A phenylalanine on a loop of the target, a SKP1-like protein from flowering plants (Mesangiospermae), stands out at this site: four side chains of the starting binder gather around it. That binder is a 69-residue minibinder, and it meets the target with its first two helices.

Target sequence: MSSEGKEVITEAAEGSSSQPKPTKTVVTLVSSDEETFEVDIAVANQSEMIKNLILDMEDDVDEFVVPVLNVTGLVLAKVIQYWEKHAEAIDRDQLEAFDMAFVDMHKELLFQVLIAVNFLESRPLLNLLCKTIADGIKDMSVDEVRAYFSIESDFTEEEERQVRDENQWAFEEQ

Starting binder sequence: SDEEELRALKIRHYRRQFRAIYNLMRVLRADGDDYDKVREAILEVGGEVQVYLRALAEFLAEVARRRGQ

All structures and effects described here are computed by modelling the complex and rating its interface, and none is measured. Residues numbered up to 69 below belong to the binder, and those numbered above 100 belong to the target.

## Trial 1: Arg29

The first substitution is valine in place of Arg29, a helix 1 residue that only grazes the target's Phe171. As a result, a great deal of predicted affinity is lost. The variant cannot be placed on the target with confidence, and so faint an original contact does not explain a drop this large. Arg29 stays.

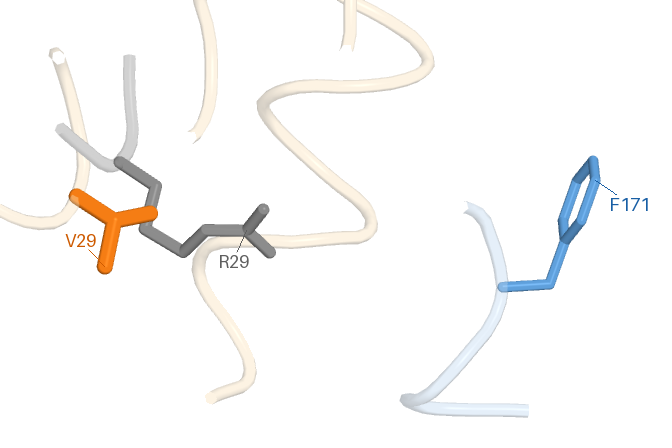
Valine in place of Arg29 near the target's Phe171, with the old side chain in gray, the new one in orange and target residues in blue. Dashes in these pictures mark polar contacts in a single prediction; the text counts only contacts that most of the models share.

## Trial 2: Gly46

Valine goes in place of Gly46, which sits in helix 2 and scarcely reaches the target's Phe111 and Ile115. Introduced into this binder, it greatly improves predicted binding. Val46 packs against Leu114, Ile115 and Phe149, and elsewhere the binder's Arg26 meets Trp169. The branched side chain probably fills a hydrophobic space that glycine leaves empty. Val46 is carried forward.

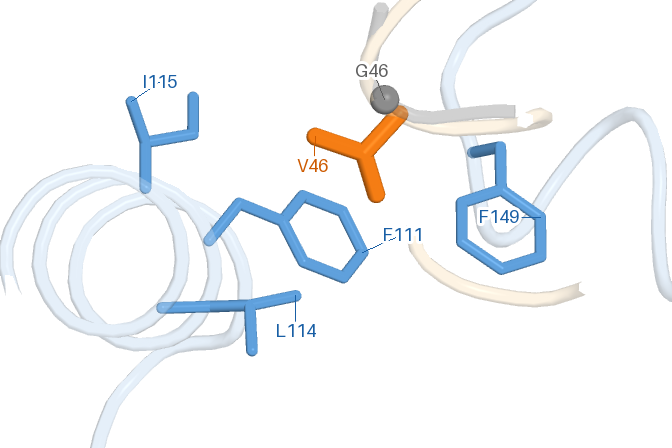
Valine in place of Gly46, with the target's Phe111, Leu114, Ile115 and Phe149.

## Trial 3: Asp33

Next comes isoleucine in place of Asp33, a binder loop residue with no lasting contact with the target. This likely makes a tighter binder than the best design so far, according to the prediction. Ile33 finds no steady partner either. The binder's Phe18 gains Phe171, while Tyr22 loses Val142 and Asn167, and Arg26 loses Trp169. These shifts offer no clear reason for the gain. Ile33 is kept.

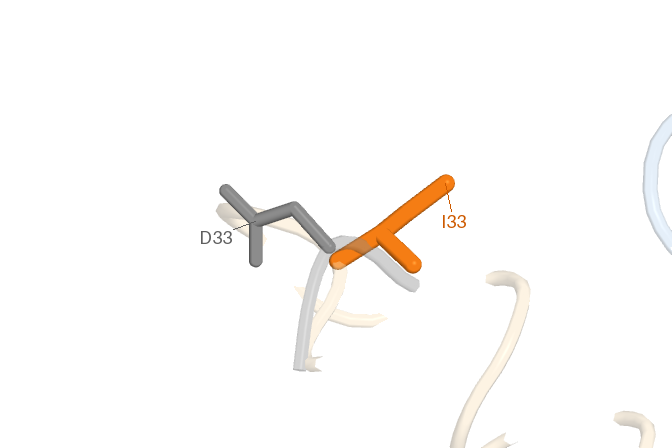
Isoleucine in place of Asp33, with no target residue near enough to be drawn.

## Trial 4: Arg7

Lysine is tried in place of Arg7, which in helix 1 forms salt bridges with the target's Asp154 and Glu159 and a hydrogen bond to the Asp154 backbone. Set against the best design so far, the variant is indistinguishable in predicted binding. Lys7 keeps the Glu159 bridge and rests on Phe155, which may make up for releasing Asp154. Arg7 stays.

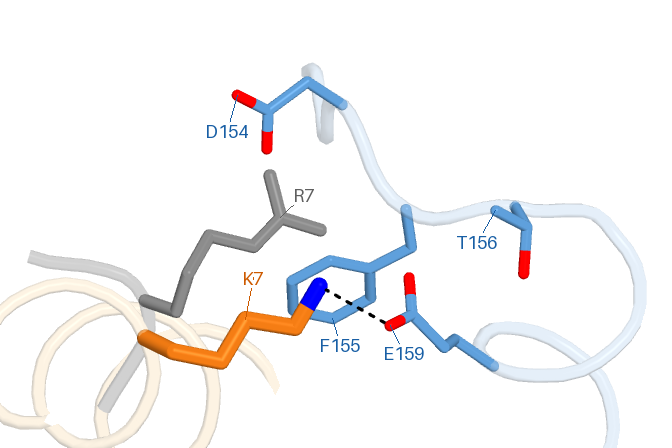
Lysine in place of Arg7, with the target's Asp154, Phe155 and Glu159.

## Trial 5: Ile42

This trial puts arginine in place of Ile42, a helix 2 residue lying against the target's Cys130 and Ile133. Computed affinity falls sharply as a result, and the modelling yields no reliable arrangement of the complex. A long, charged side chain is probably hard to bury on this nonpolar stretch of target helix. Ile42 is retained.

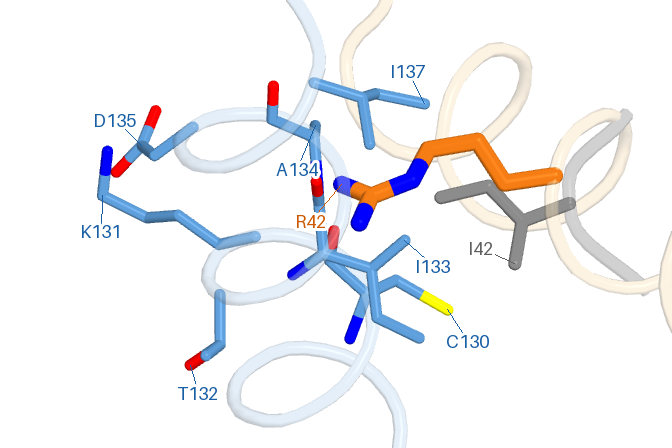
Arginine in place of Ile42, laid onto the earlier design's pose, near the target's Cys130, Ile133, Ala134 and Ile137.

## Trial 6: Val38

Alanine goes in place of Val38, which lightly brushes the target's Ala134 from helix 2. In this binder, the substitution improves modelled binding. Ala38 touches Ala134 just as lightly, but the binder's Tyr35 now packs against Lys131 and Ala134, and Ile33 reaches Lys138. Contacts of Arg19 with Trp169 and of Leu24 with Ile137 disappear. The smaller side chain may let its neighbours settle closer to the target. Ala38 is carried forward.

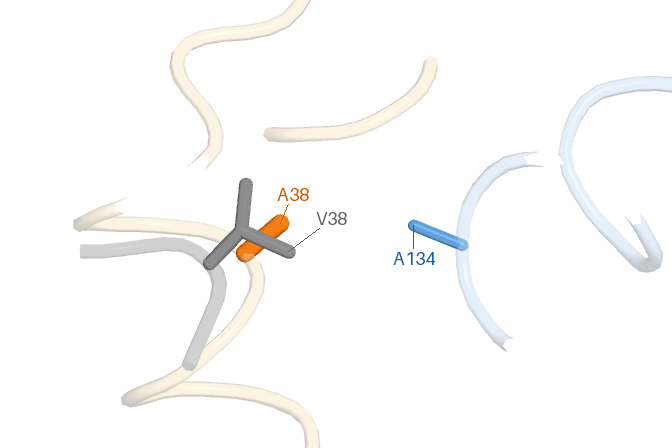
Alanine in place of Val38, with the target's Ala134.

## Trial 7: Met25

Here lysine stands in place of Met25, a helix 1 residue resting on the target's Val142 and Val145. The binder is expected to be neither tighter nor looser than the best design so far. Lys25 trades that packing for a hydrogen bond to the Met140 backbone, while the binder's Arg29 loses its own bond to that backbone. The changes plausibly cancel, and Met25 stays.

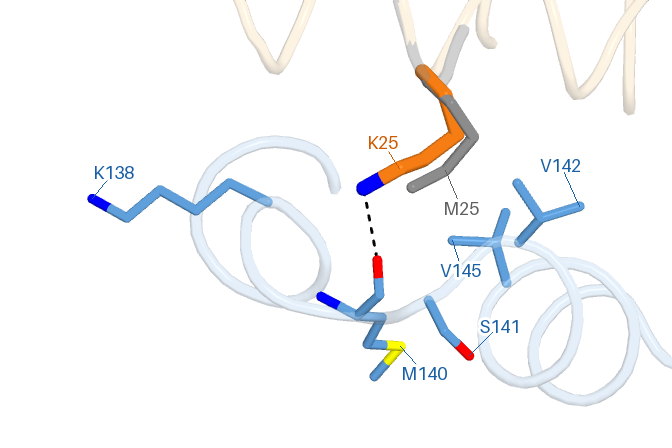
Lysine in place of Met25, with the target's Met140, Val142 and Val145.

## Trial 8: Leu28

Phenylalanine is tried in place of Leu28, which contacts the target's Ala134, Ile137 and Lys138 from helix 1. Compared with the best design so far, the variant shows about the same computed binding. Phe28 meets the same three residues, which suggests that this spot accepts a larger hydrophobic group without rewarding it. Leu28 remains.

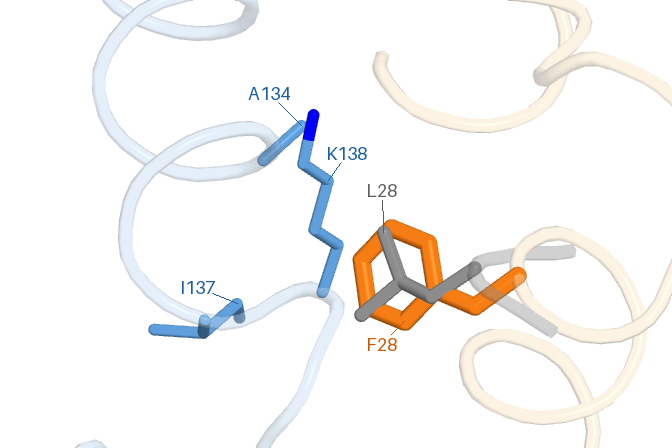
Phenylalanine in place of Leu28, with the target's Ala134, Ile137 and Lys138.

## Trial 9: Leu43

Serine goes in place of Leu43, a helix 2 residue packed against the target's Leu114, Asn118 and Leu126. Predicted affinity is neither gained nor lost. Ser43 only skims Leu114, Leu126 and Cys130, but the binder's Val46 picks up Leu114 and Arg39 leans on Arg123. These neighbours may compensate for the missing leucine. The serine is not kept.

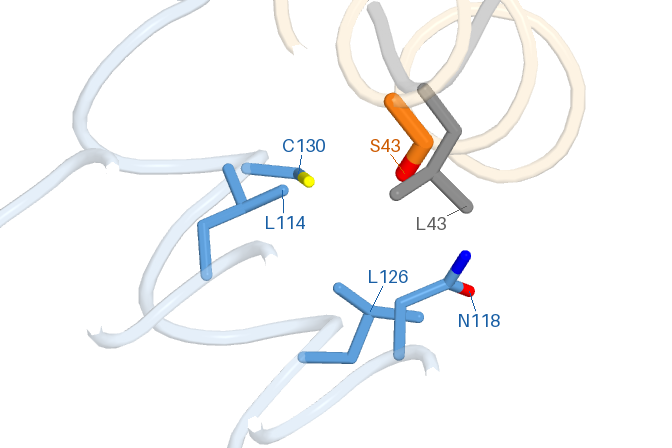
Serine in place of Leu43, with the target's Leu114, Asn118, Leu126 and Cys130.

## Trial 10: Arg7

This trial puts tyrosine in place of Arg7, which at this stage lies on the target's Phe155 and forms a salt bridge with Glu159. The substitution has no appreciable effect on predicted binding. Tyr7 packs against both residues and donates a hydrogen bond to Glu159. Since arginine, lysine and tyrosine fare alike, a positive charge seems optional here. Arg7 again stays.

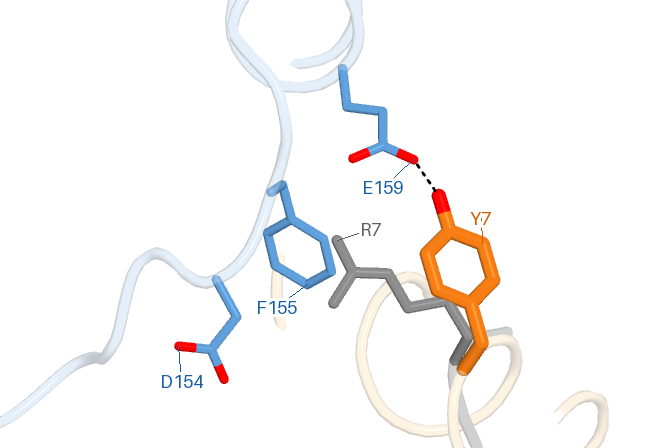
Tyrosine in place of Arg7, with the target's Asp154, Phe155 and Glu159.

## Trial 11: Tyr14

Methionine is tried in place of Tyr14, a helix 1 residue that hydrogen-bonds to the target's Arg146 and nestles among Arg146, Ile151, Phe155, Glu160 and Val163. The modelled binder is likely no tighter or looser than the best design so far. Met14 touches Phe155, Glu159 and Val163, and the binder's Tyr22 gains Arg164. Nonpolar contact with Phe155 and Val163 may be enough at this position. Tyr14 is retained.

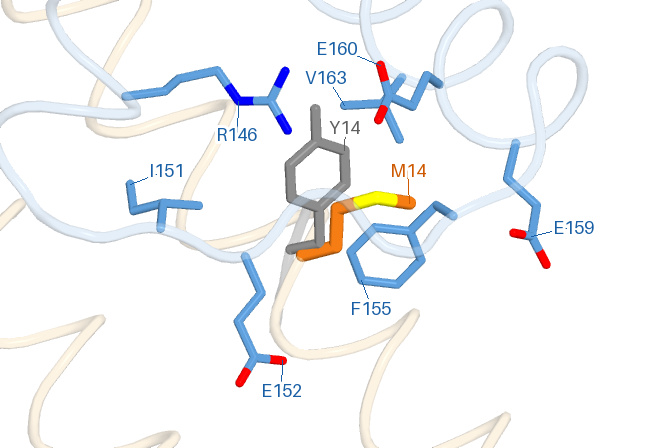
Methionine in place of Tyr14, with the target's Arg146, Ile151, Phe155, Glu159, Glu160 and Val163.

## Trial 12: Tyr52

Phenylalanine goes in place of Tyr52, which touches the target's Glu152 from helix 2 and forms a hydrogen bond with it. The variant's predicted binding cannot be told apart from that of the best design so far. Without the hydroxyl, Phe52 has no persistent target contact, so the bond to Glu152 probably contributes little. Tyr52 stays.

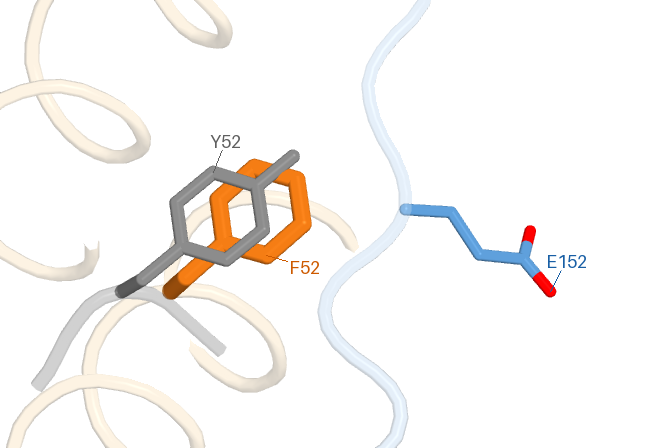
Phenylalanine in place of Tyr52, with the target's Glu152.

## Trial 13: Arg19

Next is leucine in place of Arg19, a helix 1 residue in marginal contact with the target's Asn167. Computed affinity is essentially unchanged as a result. Leu19 makes no steady contact with the target, and the position appears too peripheral for this exchange to matter. Arg19 remains.

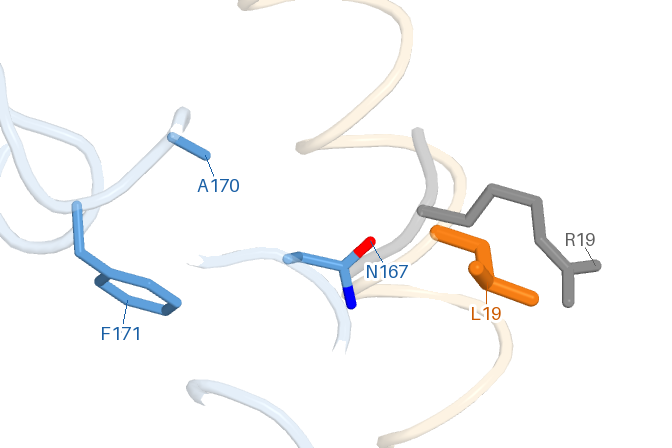
Leucine in place of Arg19, with the target's Asn167, Ala170 and Phe171.

## Trial 14: Phe18

Methionine is tried in place of Phe18, which packs from helix 1 against the target's Val163, Arg164 and Phe171. Introduced into this binder, it improves predicted binding. Met18 lies against Arg146 and Val163. The binder's Arg15 gains a hydrogen bond to Gln162, and Arg26 bonds to the backbones of Trp169 and Ala170, although some contacts are lost, including the bond from Tyr14 to Arg146. A flexible side chain may let this target helix fit the binder better than a rigid ring does. Met18 is carried forward.

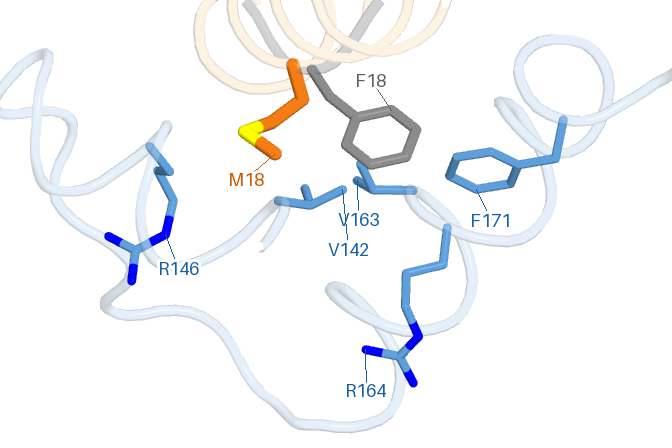
Methionine in place of Phe18, with the target's Arg146, Val163, Arg164 and Phe171.

## Trial 15: Val49

Isoleucine goes in place of Val49, a helix 2 residue resting on the target's Ile151. Relative to the best design so far, this is predicted to make the binder neither tighter nor looser. Ile49 reaches Phe149 as well as Ile151, but other binder residues already cover Phe149, which may be why the added carbon brings little. Val49 stays.

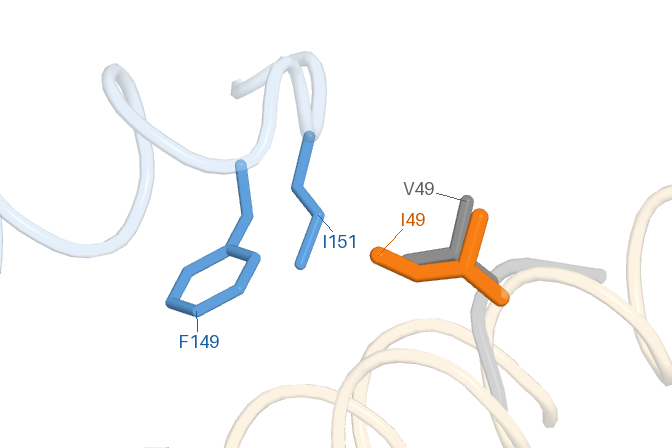
Isoleucine in place of Val49, with the target's Phe149 and Ile151.

## Trial 16: Arg26

This trial puts lysine in place of Arg26 in helix 1. The arginine hydrogen-bonds to the target backbone at Trp169, Ala170 and Glu172, and lies against Trp169, Ala170 and Gln174. Set beside the best design so far, the variant is comparable in modelled binding. Lys26 keeps only the packing with Ala170, while the binder's Met25 gains Phe171. Bonds so near the target's possibly mobile C-terminus may be worth little. Arg26 is retained.

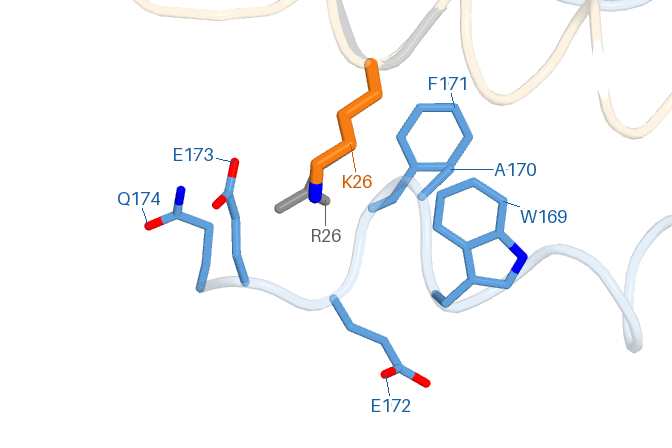
Lysine in place of Arg26, with the target's Trp169, Ala170, Phe171, Glu172 and Gln174.

## Trial 17: Ile11

Tryptophan is tried in place of Ile11, a helix 1 residue sitting on the target's Phe155. The result is neither a gain nor a loss in predicted affinity. Trp11 keeps Phe155 and extends to Glu159, Gln162 and Val163, but the binder's Lys10 comes off Phe155 and Arg15 loses its bond to Gln162. The large ring seems to displace about as much as it adds. Ile11 stays.

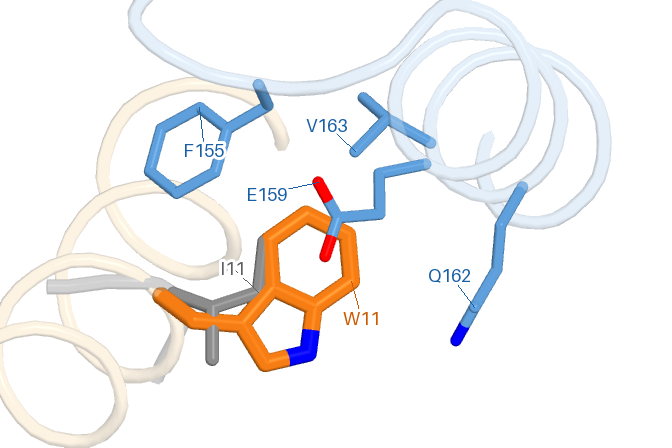
Tryptophan in place of Ile11, with the target's Phe155, Glu159, Gln162 and Val163.

## Trial 18: Arg39

Glutamate goes in place of Arg39, a helix 2 residue that packs against the target's Leu126 and Cys130, hydrogen-bonds to Asn127 and lies near the like charge of Arg123. The charge reversal has no clear effect on computed binding. Glu39 keeps the packing and forms a salt bridge with Arg123, but lacks the bond to Asn127. This may be an even trade, or the shared packing may matter more than charge. Arg39 remains.

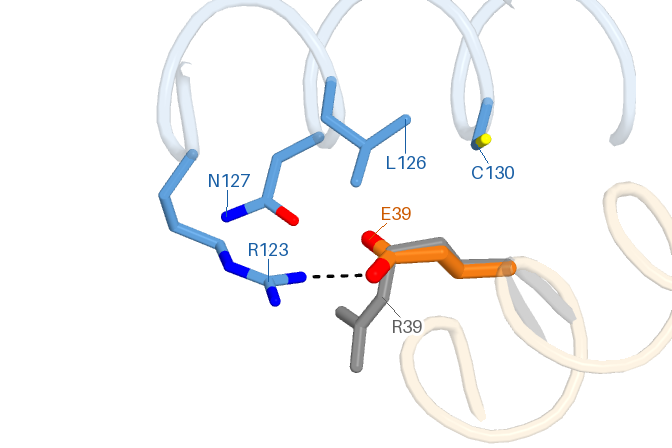
Glutamate in place of Arg39, with the target's Arg123, Leu126, Asn127 and Cys130.

## The best design overall

The highest-ranked variant is that of trial 14. It has methionine in place of Phe18, isoleucine in place of Asp33, alanine in place of Val38 and valine in place of Gly46. Its predicted binding is far better than that of the start, and its interface is modelled with confidence.

Final binder sequence: SDEEELRALKIRHYRRQMRAIYNLMRVLRADGIDYDKAREAILEVVGEVQVYLRALAEFLAEVARRRGQ

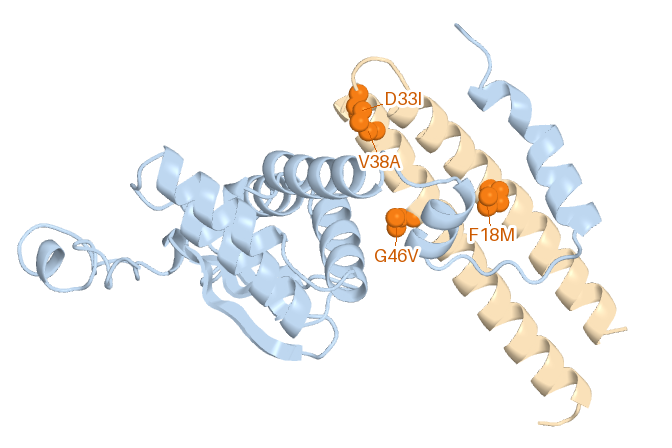
The whole final complex, with the target in pale blue, the binder in pale orange and the side chains that differ from the start as orange spheres.

## What this target wants from a binder

Above all, the predictions favor compact hydrophobic side chains on helix 2: valine at binder position 46, against the target's Ile115 and Phe149, and isoleucine at 42, against Cys130, Ile133 and Ala134. Nearby, they prefer a small alanine at 38 and isoleucine over aspartate at 33. On helix 1, they favor flexible methionine over phenylalanine at 18, beside the target's Arg146 and Val163.

Binder positions 11 and 14 cover the target's Phe155, and each accepts either the aliphatic or the aromatic side chain tried. Ile21, Tyr22, Leu24, Tyr35 and Val45 also line the modelled interface, though no trial tests them. Positions 7, 25, 26, 39, 43 and 52 tolerate the alternatives tried, and extra bulk at 11, 28 or 49 brings no predicted gain.

The predictions argue against leaving glycine at 46, burying arginine at 42, and putting valine in place of Arg29, whose large cost the contacts leave unexplained.